User: How does this 84-residue minibinder sit on its target, a DUF4920 domain-containing protein from Cytophagales?

Target: MRKLFYIGISALLLTACQQKEVKNEQAVVAEEAVYESFGATISDDQAAPVAELIAMPGDSAYTKVRGTIVEVCQAKGCWMKLDLGNNETMRVTFKDYGFFVPKDAKGREVVIEGVALKSLTPVEELQHYAKDAGKTAEEIAAIIEPVQELSFEAVGVLMR

Starting design: MEFAKKLLLPKSKEVEIDDKKIRINVYRVELEDGKIYFEARAREVGSDEPLPGMREVPKTSDYEKVRDEIIEKMLEILKKFLKQ

The predicted pose of the binder on its target:
């Protein structure tokens, strides 16, 4: 019984096959990510998740963030929107129109570097806009909350 | 958490470029450290899709002159952008 069991476990030929397959699969999977670059040359080092900008201290910061594109300008790619989560987005524009992004970039991952800005347009200013645009008195009176915006002006973009 | 104050400057500009009515608004943006810059935004009237804009630090305290210079720069940018 002991010798028969030891000889049956000599099917270690399966171990050799497993070893061969494992090595081949590991060697084949070693692919590196390649970025398409736009604007100034930047790196992906220490890019924070874009959603962290929601709670950034102060009203502006020069920073580097990563996120997913949810919308691109269909005219010429002159802006894009990144997902912040919770049905919120951040508009990204490109410094001095020095570069644009592909119109079909929705769903791609990006790293962007530049200036994040939190801004607020008061109710009085929004109502002034609406009056100048020819909105009705009813439409103007419906404007009761300020508009808050998180935006980003990128000097460089990495995309994959 | 604080926000930059964005104030629309008077005299928005409507122009027609290549059969499109374009509205240009210029904002004074005041940062919490007291720094000021100007932001121009453009859009086609009747469209929600924004057009190219720009940001510029004012070189003088004559904000009406700075606004007018930014509008002129915006018109040149938009003419190039829309002609393509």
């Amino acid at each position: 019984m002991r010798k028969l069991f030891y000889i049956g476990i000599s099917a270690l030929l399966l171990t050799a096959c497993q070893q061969k397959e494992v090595k081949n699969e590991q060697a084949v999977v070693a692919e590196e990510a390649v970025y398409e670059s736009f604007g100034a040359t930047i790196s992906d080092d220490q890019a924070a998740p874009v959603a962290e900008l929601i709670a950034m201290p102060g009203d502006s910061a020069y920073t580097k963030v990563r996120g997913t594109i949810v919308e691109v300008c269909q005219a010429k790619g002159c802006w894009m929107k990144l997902d912040l989560g919770n049905n919120e987005t951040m508009r990204v524009t490109f410094k001095d129109y020095g570069f644009f992004v592909p119109k079909d970039a929705k769903g791609r991952e990006v790293v962007i570097e530049g200036v994040a800005l939190k801004s607020l347009t008061p109710v009085e200013e929004l109502q002034h806009y609406a009056k100048d645009a020819g909105k009705t008195a009813e439409e103007i009176a419906a404007i009761i909350e300020p508009v808050q915006e998180l935006s980003f002006e990128a000097v460089g973009v990495l995309m994959r | 958490m604080e926000f930059a104050k964005k104030l629309l400057l008077p005299k928005s500009k409507e122009v027609e470029i290549d059969d499109k009515k374009i509205r240009i608004n210029v904002y004074r943006v005041e940062l919490e450290d007291g720094k000021i810059y100007f932001e121009a935004r453009a859009r086609e009237v009747g469209s929600d899709e924004p057009l190219p804009g720009m940001r510029e630090v004012p070189k003088t305290s004559d904000y009406e002159k700075v606004r007018d210079e930014i509008i002129e720069k915006m018109l040149e940018i938009l003419k190039k952008f829309l002609k393509q």

Reply: The binder's first strand pairs with the target backbone at Lys118 and Leu120. Its fifth strand and helix cover a second patch around target Cys78, Tyr97 and Phe100. All structures and binding effects here are computed, not measured.

User: Does replacing binder Val29, which grazes target Leu117, with Ile improve recognition?

Reply: Yes, predicted recognition improves, making this the incumbent, the design that subsequent replacements build on. Ile rests against target Leu117, its extra carbon probably filling a gap.

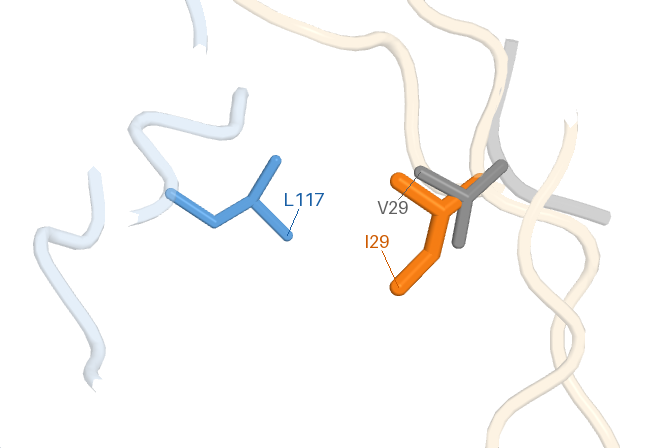
Val29 to Ile beside target Leu117, with the old side chain gray, the new orange and target residues blue. The close-ups each come from a single predicted structure, whose polar contacts are dashed; the text counts only contacts that most of the models share.

User: Indicate whether Leu8 to His with Arg55 to Met raises, lowers or preserves binding.

Reply: Binder Leu8 contacts target Glu125 and His128, and binder Arg55 hydrogen-bonds to target Ser151. The pair sharply lowers predicted binding, leaving no reliable pose to explain why.

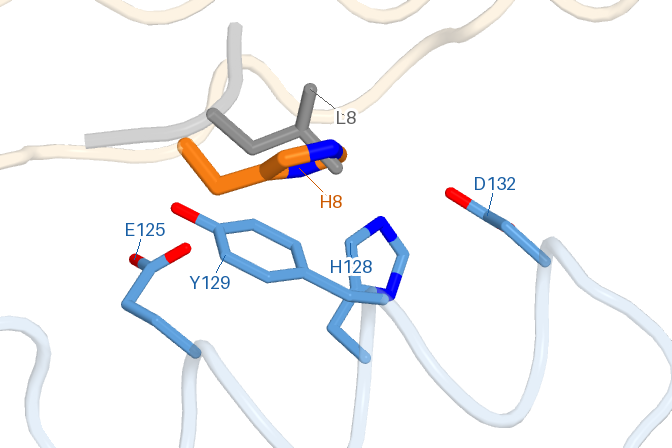
Leu8 to His near target Glu125 and His128.

User: Is the variant with Glu2 to Ser and Leu8 to Tyr stronger or weaker than the incumbent?

Reply: Binder Glu2 skims target Gly58 and Asp59, while binder Leu8 lies against target His128. The variant is predicted to be much stronger and is kept. Ser settles against target Gly58 and Asp59; Tyr adds target Tyr129 and a hydrogen bond to Asp132. Less charge repulsion and wider ring contact may both help.

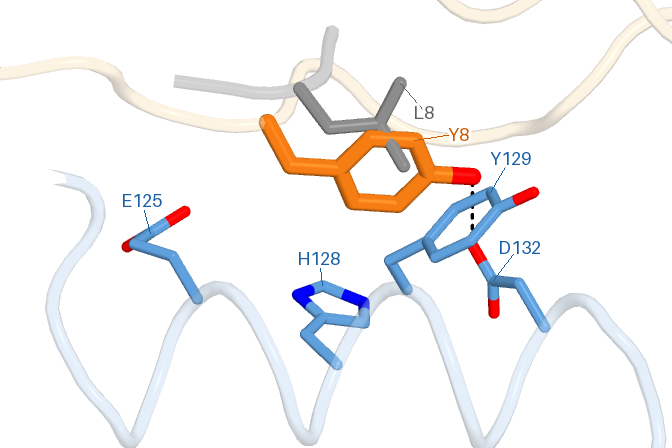
Leu8 to Tyr among target His128, Tyr129 and Asp132.

User: Describe how Ala4 to Arg binds compared with the incumbent.

Reply: Binder Ala4 sits in the paired strand, against target Asp59 and Ser119. Modelled binding is far weaker, with no dependable pose. Arg may be too large there.

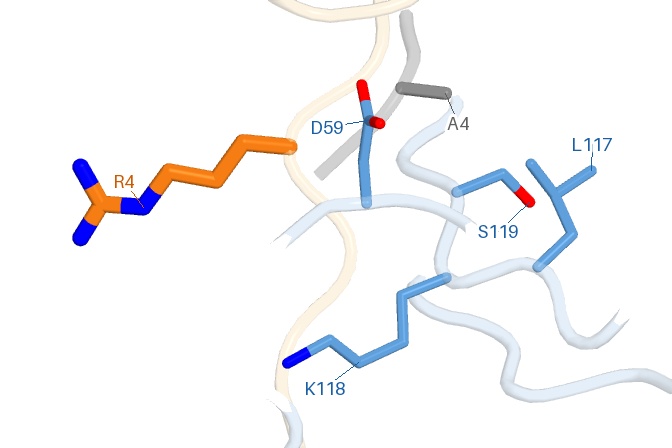
Ala4 to Arg, overlaid on the earlier pose, near target Asp59 and Ser119.

User: Imagine changing only Leu31 to Tyr and Glu39 to Asp. How would affinity compare?

Reply: Leu touches target Asp59, and Glu hardly reaches target Arg91. Expected affinity is far lower. The binder's placement becomes uncertain, and neither replacement can be singled out.

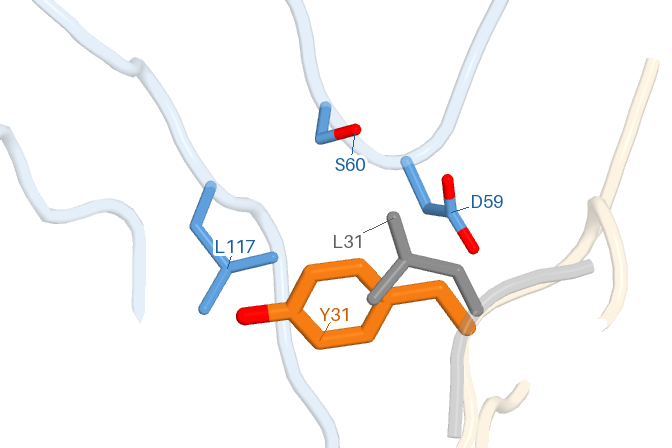
Leu31 to Tyr, overlaid on the earlier pose, near target Asp59, Ser60 and Leu117.

User: With Phe3 to His and Tyr8 to Trp, does the binder become less sticky?

Reply: Phe lies across target Lys118, Ser119, Leu120 and Gln148; Tyr bonds to target Asp132. Yes, it is predicted to be far less sticky. No trustworthy pose emerges, though losing the nonpolar ring or the hydroxyl could matter.

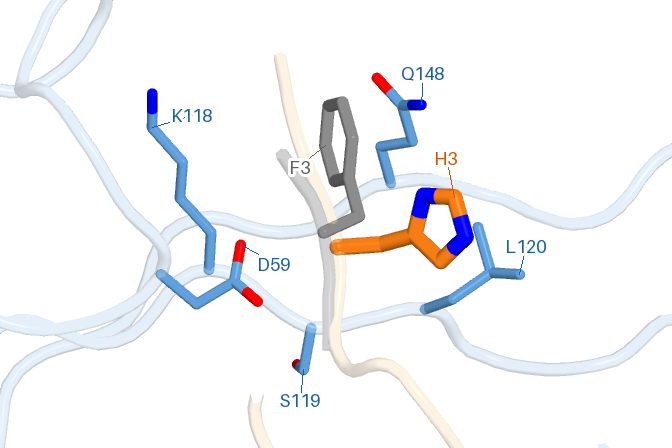
Phe3 to His near target Lys118, Leu120 and Gln148.

User: Does Lys6 to Arg with Phe81 to Ile improve recognition?

Reply: Lys pairs with target Leu120 and salt-bridges Glu149; Phe covers target Lys76, Cys78 and Phe100. Yes, predicted recognition improves, and both carry forward. Arg bridges to target Glu125 instead, while Ile keeps Phe's neighbours without its backbone hydrogen bond. Either the new charge pairing or a better nonpolar fit could be responsible.

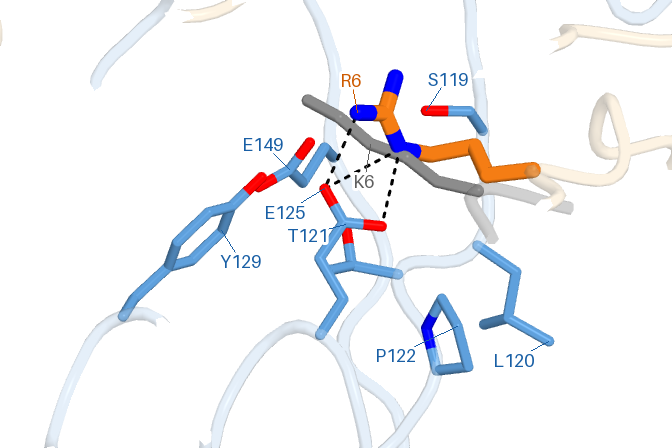
Lys6 to Arg near target Ser119, Glu125 and Glu149.

User: Does Tyr27 to Arg with Asp48 to Asn raise, lower or preserve binding?

Reply: Tyr touches target Glu125, and Asp salt-bridges target Lys135. This round lowers computed binding. Arg hydrogen-bonds to target Tyr129, but Asn has no lasting partner, so the lost bridge may contribute.

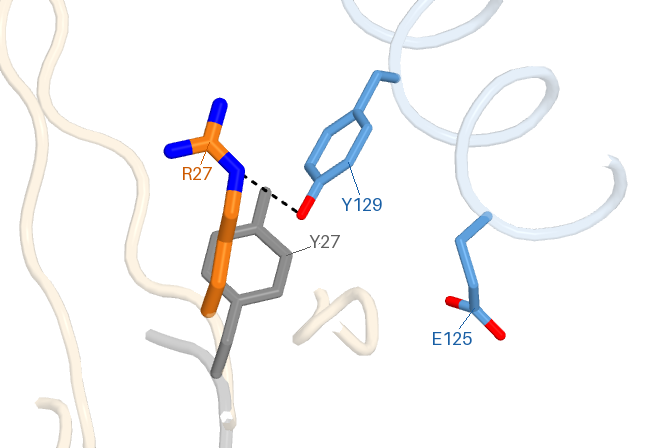
Tyr27 to Arg beside target Glu125 and Tyr129.

User: Is Met1 to Phe with Tyr27 to Arg a stronger or weaker binder?

Reply: Met rests on target Ala55, and Tyr on target Glu125. The prediction is weaker. Arg salt-bridges that glutamate, but Phe makes only glancing contact, and binder Ala4 loses its backbone bond to target Leu120. Looser strand pairing may outweigh the bridge.

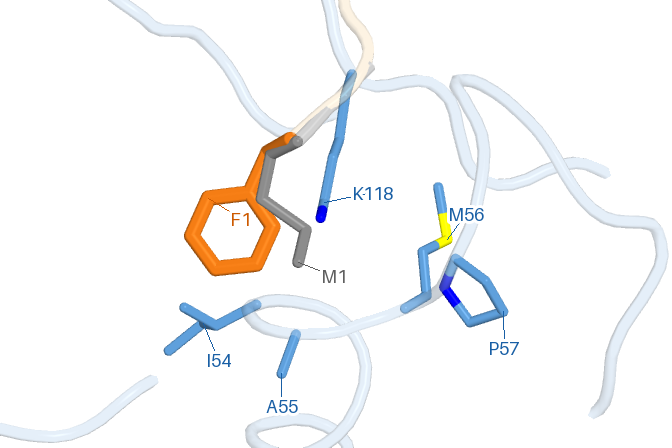
Met1 to Phe near target Ile54, Ala55 and Lys118.

User: Describe how Ser2 to Val with Leu31 to Tyr binds.

Reply: Ser contacts target Gly58, and Leu contacts target Asp59 and Ser60. Predicted binding is much weaker than the incumbent's, without a credible pose. Both variants with binder Tyr31 fare badly, suggesting crowding, though neither isolates it.

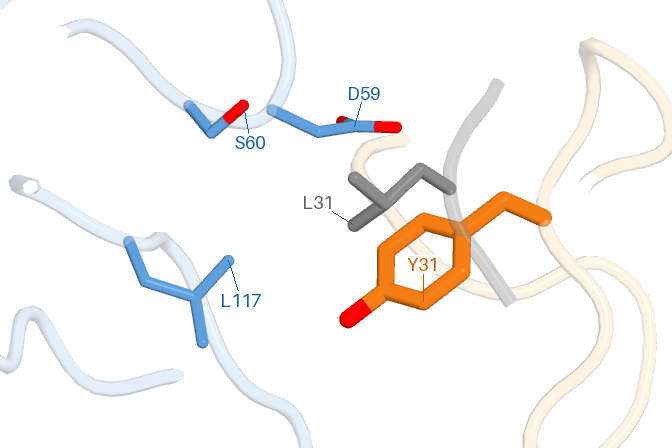
Leu31 to Tyr near target Asp59, Ser60 and Leu117.

User: Suppose only Glu30 to Asn and Pro50 to Trp are made. How would affinity compare?

Reply: Glu brushes target Asp59, while Pro lies against target Trp79 with a backbone hydrogen bond. Expected affinity is comparable, so the incumbent stays. Asn makes no stable contact and Trp leans on target Arg91, perhaps trading one contact for another.

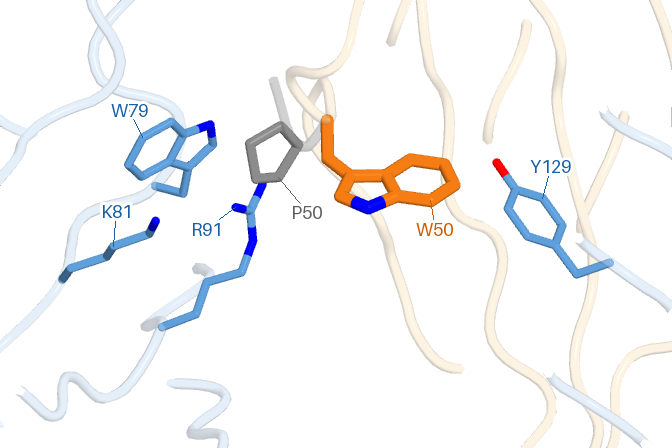
Pro50 to Trp near target Trp79 and Arg91.

User: With Ala4 to Arg and Ile77 to Ala, is the binder less sticky?

Reply: Binder Ala4 pairs with target Lys118 and Leu120; binder Ile77 touches target Tyr97. Yes, far less sticky, by prediction. The new Ala still reaches that tyrosine, but Arg loses the bond to target Leu120, and binder Phe3 loses contacts. Bulk probably disturbs the strand.

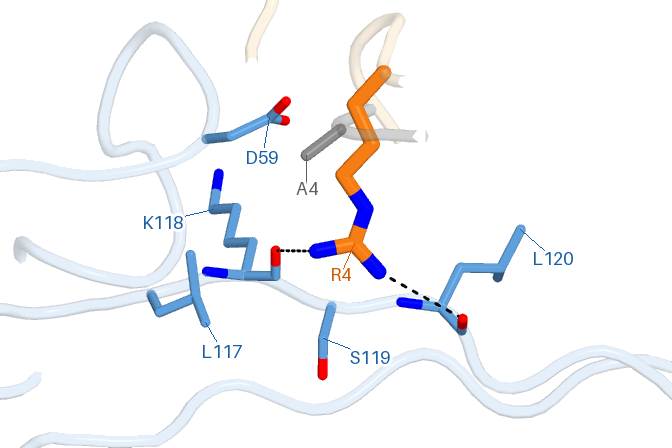
Ala4 to Arg near target Lys118 and Leu120, with the old binder overlaid on the new pose.

User: Does Gly53 to Ala with Met54 to Leu confer improved recognition?

Reply: Gly's backbone bonds to target Tyr97, which Met scarcely reaches. Yes, modelled recognition improves, giving a new incumbent. Ala retains the bond and Leu presses against the tyrosine. Closer packing and a stiffer backbone are both plausible causes.

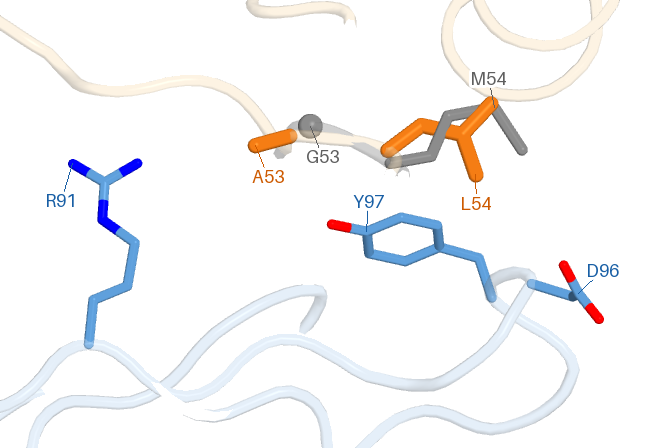
Gly53 to Ala and Met54 to Leu near target Asp96 and Tyr97.

User: Indicate whether Phe3 to Tyr with Tyr27 to Glu raises, lowers or preserves binding.

Reply: Phe spans target Lys118 to Leu120 and Gln148; binder Tyr27 now just grazes target Tyr129. Predicted binding is preserved, and the incumbent stays. The new ring keeps the same partners, probably explaining the tolerance, while Glu hydrogen-bonds to target Tyr129 without evident net gain.

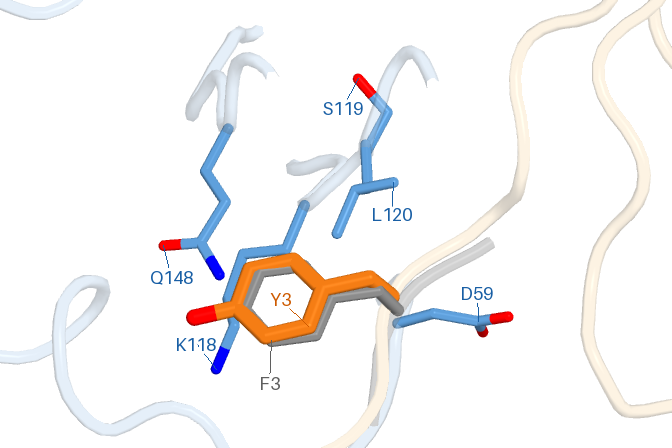
Phe3 to Tyr near target Lys118, Leu120 and Gln148.

User: Is Met1 to Gln with Pro52 to Leu stronger or weaker?

Reply: Met now touches target Lys118, and Pro sits on target Cys78 and Tyr97. It is computed to be stronger, and both are kept. Gln hydrogen-bonds to target Lys118, Leu keeps Pro's partners, and binder Glu49 gains a salt bridge to target Lys81. The added polar contacts may account for it.

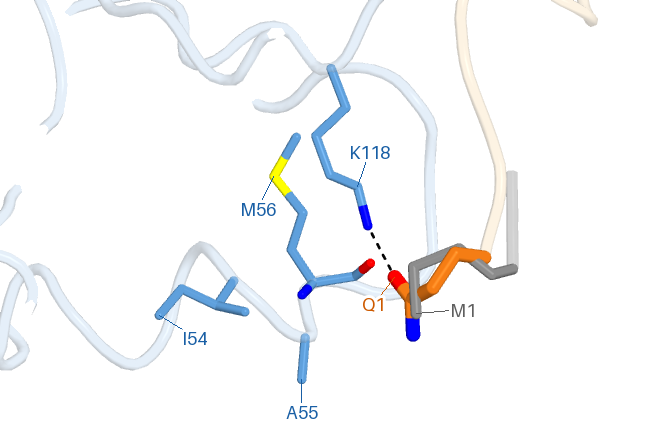
Met1 to Gln near target Ala55 and Lys118.

User: Describe how Ala4 to Lys with Glu56 to Arg binds.

Reply: Ala pairs with the target strand, while Glu sits near the like-charged target Asp96. Predicted binding is far weaker than the incumbent's. Arg salt-bridges that aspartate, but Lys holds no contact and the binder shifts, again suggesting that long side chains disrupt the pairing.

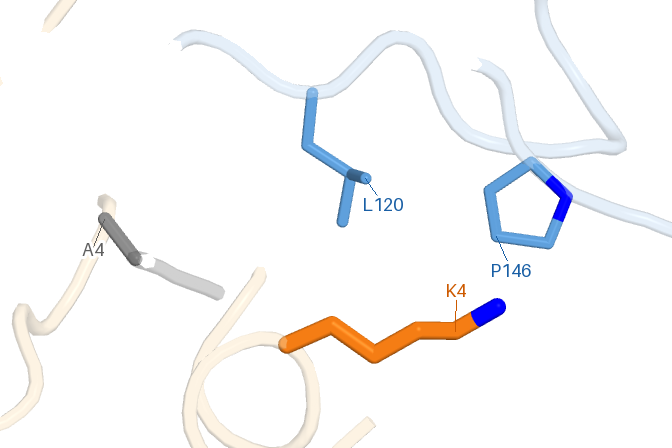
Ala4 to Lys with target Leu120 and Pro146, the old binder overlaid on the new pose.

User: Imagine only Ala4 to Gly and Ile81 to Tyr. How would affinity compare?

Reply: Ala nestles against target Asp59 and Ser119, and Ile against target Lys76, Cys78 and Phe100. Expected affinity is lower. Gly keeps the backbone bonds but loses the packing, and Tyr bonds through its backbone to target Lys76 but leaves Cys78. Either loss could matter.

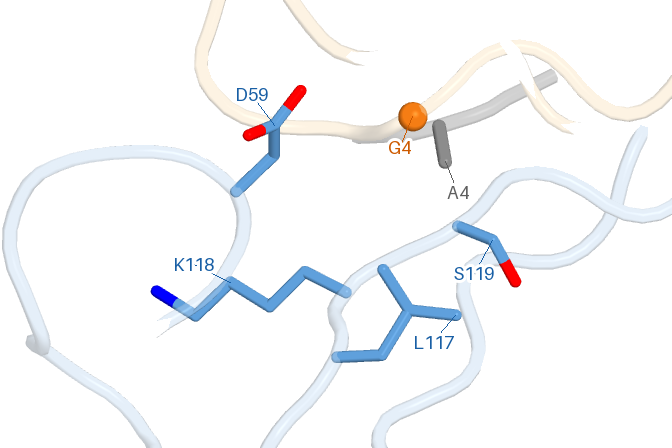
Ala4 to Gly near target Asp59 and Ser119.

User: Which design comes out best overall?

Reply: The incumbent from round fifteen, predicted to bind far better than the start. It carries Gln1, Ser2, Arg6, Tyr8, Ile29, Leu52, Ala53, Leu54 and Ile81.

Final design: QSFAKRLYLPKSKEVEIDDKKIRINVYRIELEDGKIYFEARAREVGSDEPLLALREVPKTSDYEKVRDEIIEKMLEILKKILKQ

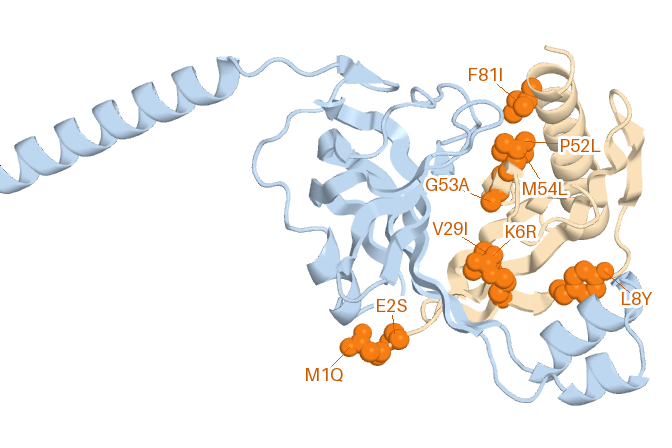
The final complex, target pale blue and binder pale orange, with side chains that differ from the start as orange spheres.

User: What does this target want from a binder?

Reply: The predictions favor a strand paired with target Lys118 and Leu120, with Ala at binder position 4 and Phe or Tyr at 3. They favor neutral polar residues at binder positions 1 and 2, Arg at 6, and Tyr at 8 reaching Asp132 on the target helix.

Elsewhere they favor aliphatic side chains: binder Ile29 against target Leu117, and binder Leu52, Leu54, Ile77 and Ile81 over the patch formed by target Cys78, Tyr97 and Phe100. Among the gains, only binder Ile29 is isolated; the rest come in pairs.

They argue against long, positive side chains at binder position 4. Less certainly, since these also come paired, they disfavor Gly at 4, His at 3, His or Trp at 8, Arg at 27 and Tyr at 31.